Substitutions in a minibinder against a dehydratase medium subunit

The target is the dehydratase medium subunit from Desulfofundulus: MSPVYARWTGERPAVVLMCPGRNVSEVLRREILLGLEEEGVPVVVQEGNGDAEELGHQAARLSPLEVGIGLDGQGKAVIHHRKLRRHQPVFTAHLNLRPEAARIVGTNAARLVKVLPFKSV

The starting binder has 80 residues: DELEEKFKKRLDYLLIVIYQLKEWYNNPEDLIEIAEVIVDLIFYNVENGRYFPIESEEEKKKAKKIADEEFEKFKKELLQ

The site combines a largely hydrophobic stretch of the target, L112 to F118, with a more polar region from H81 to F91. Binder helix 1 lies against target P117, F118, V90 and F91. Helix 2 covers target H81, L84, L112 and V115 and forms salt bridges with K83 and R85, and the following loop reaches target W8 and K114. All structures and binding effects here are computed, not measured, and may be mistaken.

Each mutant is made from, and compared with, the reference, meaning the best design so far. Substitutions are always in the binder.

1. W24F/V37A/L41F/N48E is disfavored by the calculation. In the reference, binder W24 rests on target F91, V37 on target H81 and L84, and L41 on target L112, while N48 only grazes the surface. The mutant cannot be placed reliably, and no single substitution can be blamed.

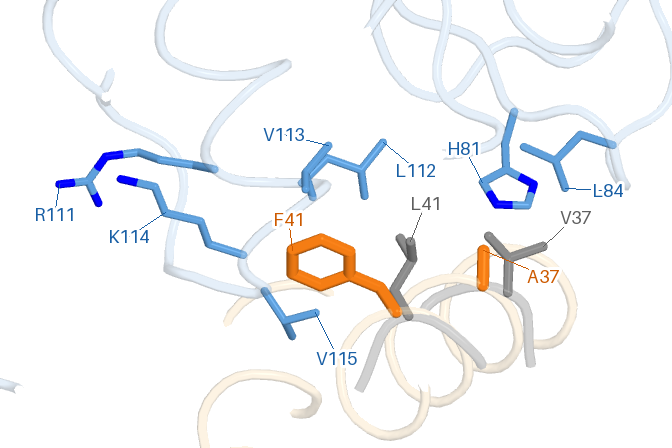
L41F and V37A near target H81, L84 and L112, with old side chains gray, new ones orange and target residues blue. The close-ups each come from a single predicted structure, whose polar contacts are dashed; the text follows the consensus of the predictions, so the two can differ.

2. The calculation disfavors R10S/L21M/Y44H. Binder R10 is peripheral, but L21 lies against target V90 and F118, and Y44 against target W8 and L65. Disturbing both patches may explain why no clear binding mode emerges.

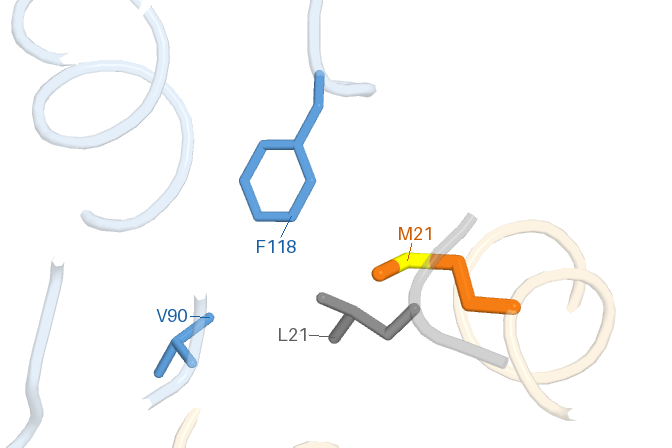
L21M beside target V90 and F118.

3. R10P/Q20N/L21I is also disfavored, and its placement is uncertain. Binder Q20 normally hydrogen-bonds to the backbone of target F118, which the shorter asparagine may not reach. Proline could also distort helix 1.

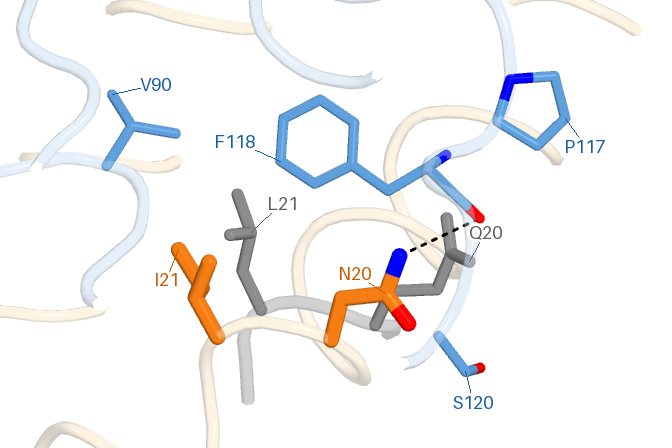
Q20N and L21I with target V90, P117 and F118.

4. L41F/E47D is disfavored, with no dependable model of the complex. Binder E47 has no persistent contact, so suspicion falls on position 41, where a rigid ring may not fit against target L112 as leucine does.

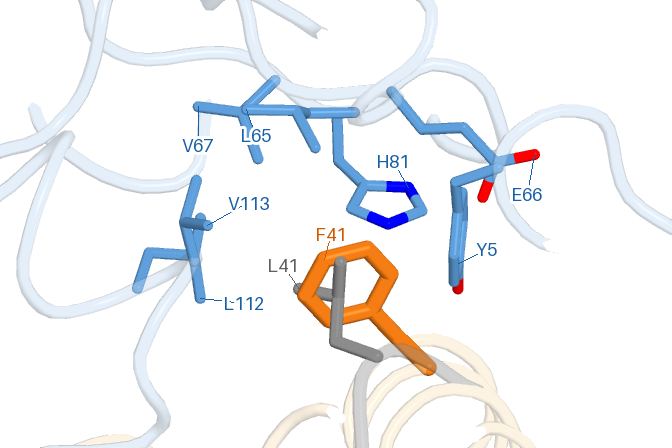
L41F among target L65, V67, H81 and L112.

5. Q20M/L21M comes out disfavored and lacks a settled position. Both original side chains touch target F118. Methionine offers hydrophobic surface but cannot replace the glutamine amide's hydrogen bond, a plausible cost.

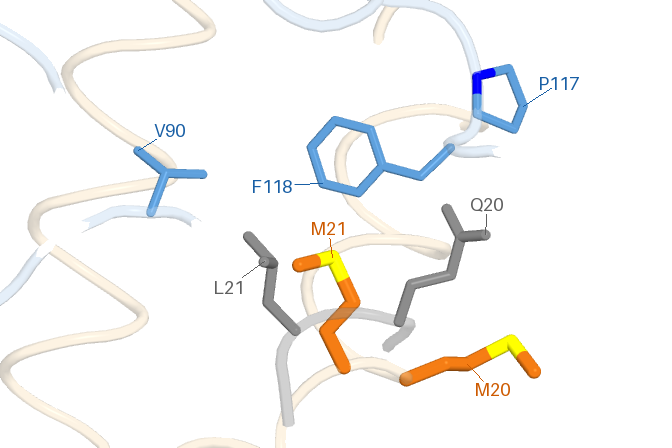
Q20M and L21M near target V90, P117 and F118.

6. The calculation disfavors W24M/E33A/R50A/Y51G, so the start remains the reference. These substitutions remove the charge that pairs binder E33 with target R85 and change side chains resting on target F91, W8 and K114. The resulting model is too uncertain to say which matters.

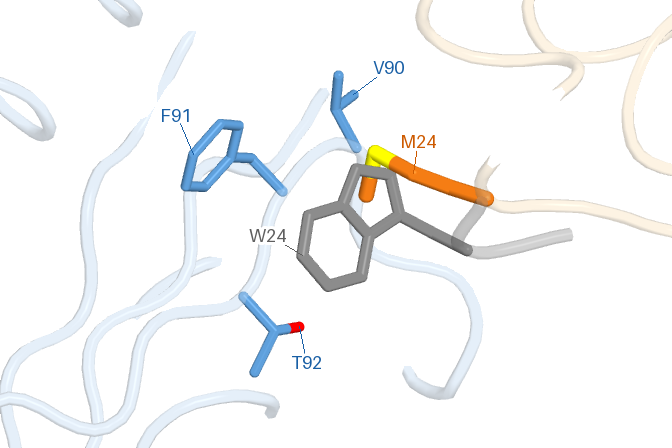
W24M beside target V90, F91 and T92.

7. Y13D/V17L/D30H is favored and becomes the reference. Binder V17 touched only target F118, whereas the longer leucine spans V115 through F118. Binder H30 trades the aspartate's salt bridge with target R85 for packing on Q88 and hydrogen bonds to the backbone of Q88 and P89. Binder D13 keeps target P117 but loses L116, and binder I38 leaves target V115. The gains at 17 and 30 probably outweigh these losses, though neither is isolated.

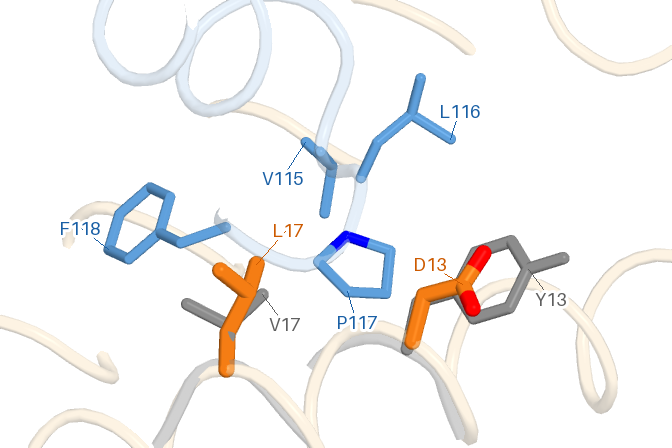
V17L and Y13D along target V115 to F118.

8. E29Y/V37T is strongly disfavored and yields no trustworthy complex. Binder E29 gives up a salt bridge with target R85, and threonine brings a hydroxyl to where V37 meets target H81 and L84. Either could be costly.

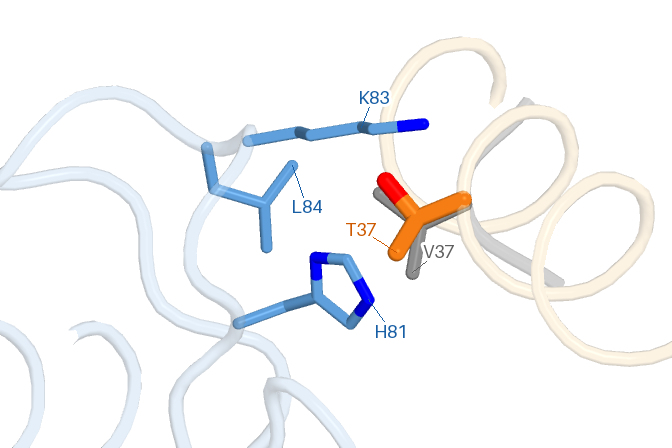
V37T near target H81, K83 and L84.

9. The calculation heavily disfavors H30M/D40F. Hydrophobic side chains replace two polar links, from binder H30 to the backbone of target Q88 and P89, and from binder D40 to target K83. Their loss may be why the binder has no definite placement.

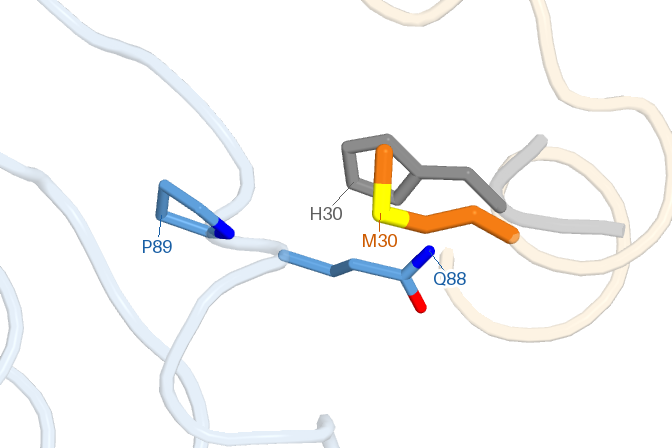
H30M beside target Q88 and P89.

10. W24M/D68R is favored, and both substitutions carry forward. Methionine keeps the tryptophan's contact with target F91 but not F118, and position 68 makes no lasting contact before or after. Binder L17 also loses target L116, and binder L21 loses target V90, so the contacts do not explain the gain. Evidently W24M, also present in mutant 6, is acceptable in this setting.

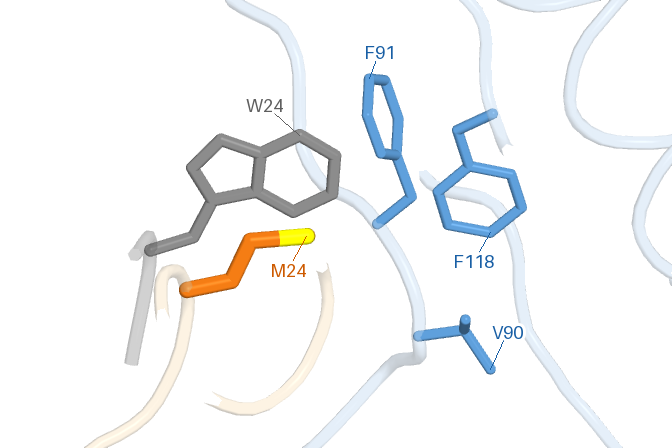
W24M with target V90, F91 and F118.

11. Q20V/I34F is strongly disfavored, leaving the binding mode unresolved. Valine cannot supply binder Q20's hydrogen bond to target F118, and phenylalanine may be too bulky where binder I34 meets target L84.

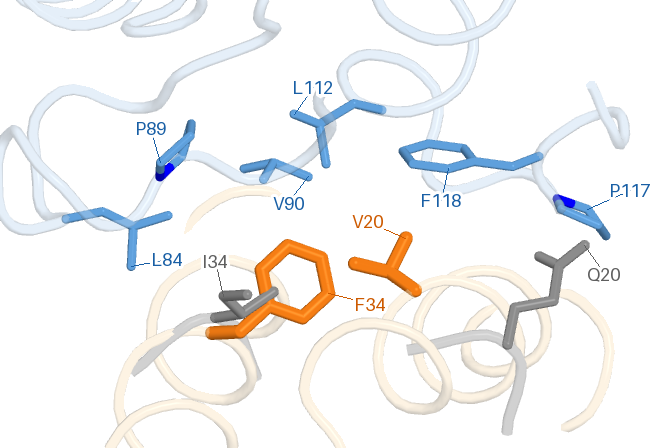
I34F and Q20V with target L84, V90, P117 and F118.

12. The calculation favors I34V/R50A, the new reference. Binder V34 touches target V90 as well as L84, while A50 only brushes target W8, where the arginine lay. Binder L14 and I38 gain target V115, and I38 also gains target L112, although binder Y25 loses its packing on target V90 and its backbone bond to P89. Smaller side chains may let the helices settle differently.

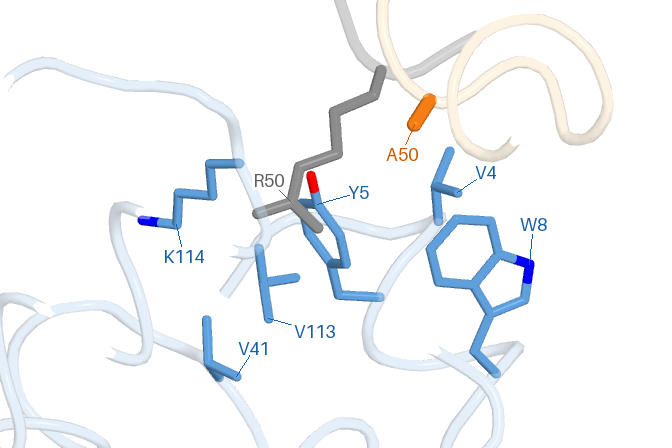
R50A near target V4, Y5 and W8.

13. L17G/H30T/L41Y/N45L is disfavored by a wide margin, with no reliable structure. Glycine removes binder L17's packing on target V115, P117 and F118, and tyrosine may crowd target V67 and L112. The hydrogen bonds of binder H30 are also at risk, as are those from binder N45 to target Y5 and the V113 backbone.

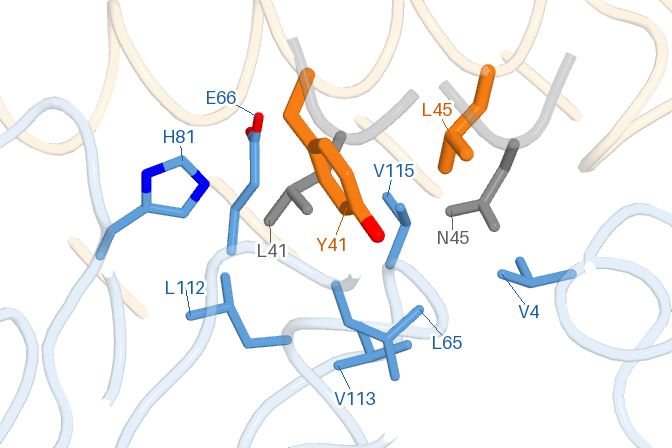
L41Y and N45L among target V4, L65, L112 and V113.

14. E2T/N27D/L31T/I38V is favored and carried forward whole. The first three new residues have no sustained target contact. Binder V38 keeps target V115 but releases L112, and binder Y25 regains its packing on target V90. These small shifts offer no clear explanation.

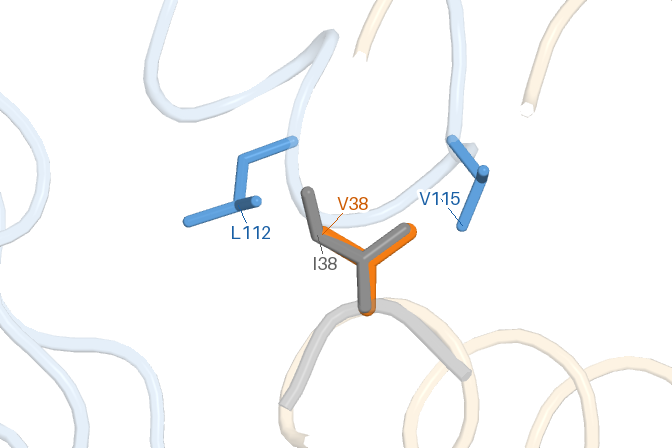
I38V beside target L112 and V115.

15. Y25H/N26S/F52I is disfavored. Histidine preserves the tyrosine's packing and backbone bond at target V90, and the other two positions lie off the interface. Binder L14 and V38 lose target V115, and binder H30 loses a hydrogen bond to target Q88. New contacts from binder Y44 to target W8 and from binder Y51 to target V115 apparently do not compensate.

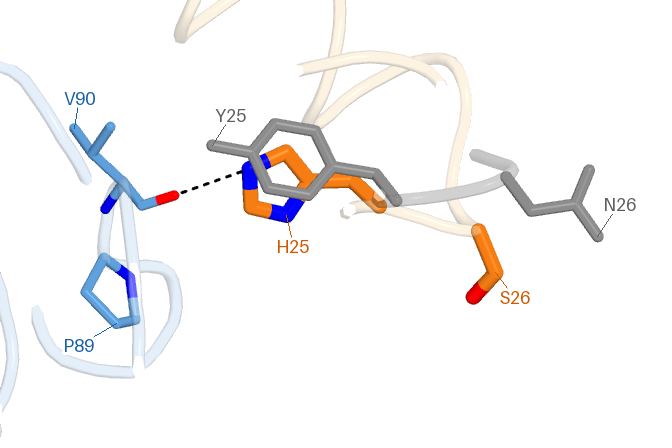
Y25H and N26S near target P89 and V90.

16. The calculation disfavors Y25H/V37I. Isoleucine touches target H81 and L84 just as valine does, and binder L21 gains target F118. Histidine keeps the backbone bond to target V90 but no longer packs there. Binder H30 again loses its bond to target Q88, suggesting an indirect cost of Y25H.

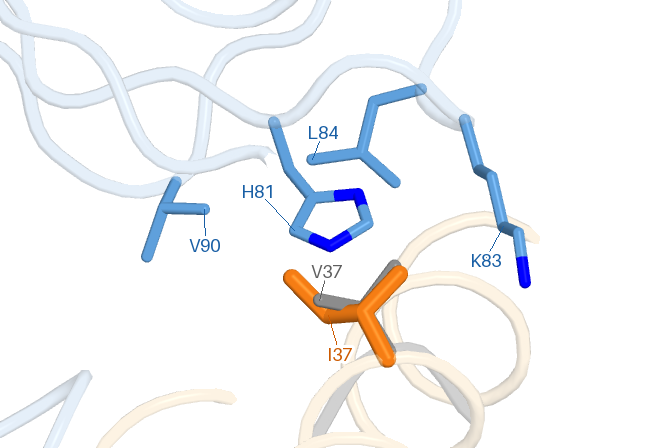
V37I among target H81, K83, L84 and V90.

17. Q20L/Y25R/L41F is strongly disfavored and cannot be positioned with confidence. It removes the amide that bonds to target F118, puts a charge where tyrosine covers target V90, and brings a ring toward target V67 and L112. All three could contribute.

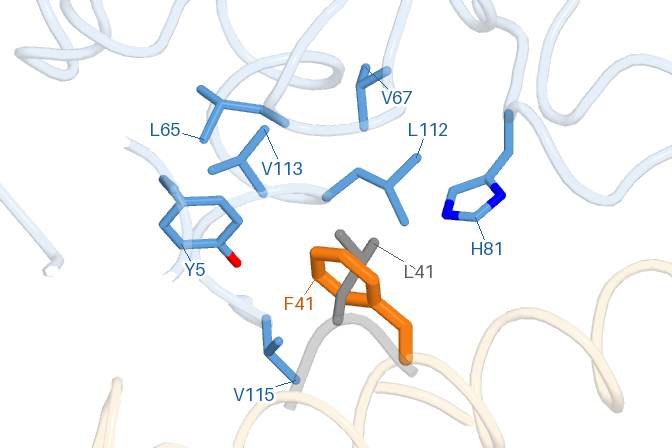
L41F with target Y5, V67, H81 and L112.

The best design is mutant 14, which has a confidently predicted interface and is strongly favored over the start. It carries E2T/Y13D/V17L/W24M/N27D/D30H/L31T/I34V/I38V/R50A/D68R.

Its sequence is: DTLEEKFKKRLDDLLILIYQLKEMYNDPEHTIEVAEVVVDLIFYNVENGAYFPIESEEEKKKAKKIAREEFEKFKKELLQ

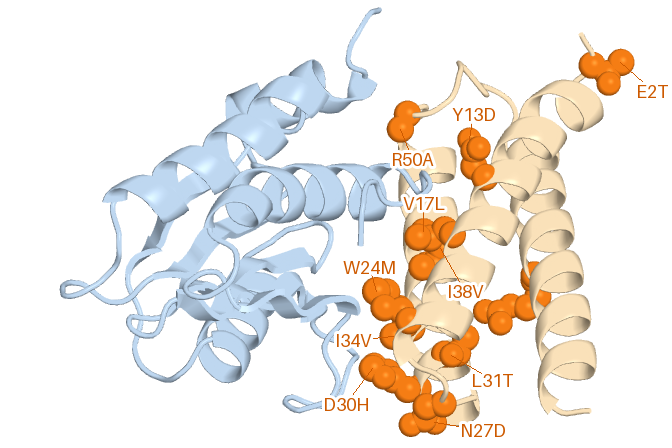
The final complex, with the target pale blue, the binder pale orange and side chains that differ from the start as orange spheres.

Every mutant combines substitutions, so preferences at single positions are inferences. On binder helix 1, the predictions favor leucine at 17 across target V115, P117 and F118, methionine at 24 against target F91, and tyrosine at 25 on target V90. On helix 2 they favor modest aliphatic side chains: valines at 34 and 37 around target L84, valine at 38 on target V115, and leucine at 41 against target V67 and L112.

Around this core, the favored designs hydrogen-bond to exposed target backbone, with binder Q20, H30 and N45 reaching target F118, P89 and V113 respectively. They also keep acids at binder 33 and 40 opposite target R85 and K83. The predictions argue against aromatic rings at binder 34 and 41, against replacing Q20, L21, Y25 or V37 with the alternatives tried, and against exchanging these polar links for hydrophobic bulk.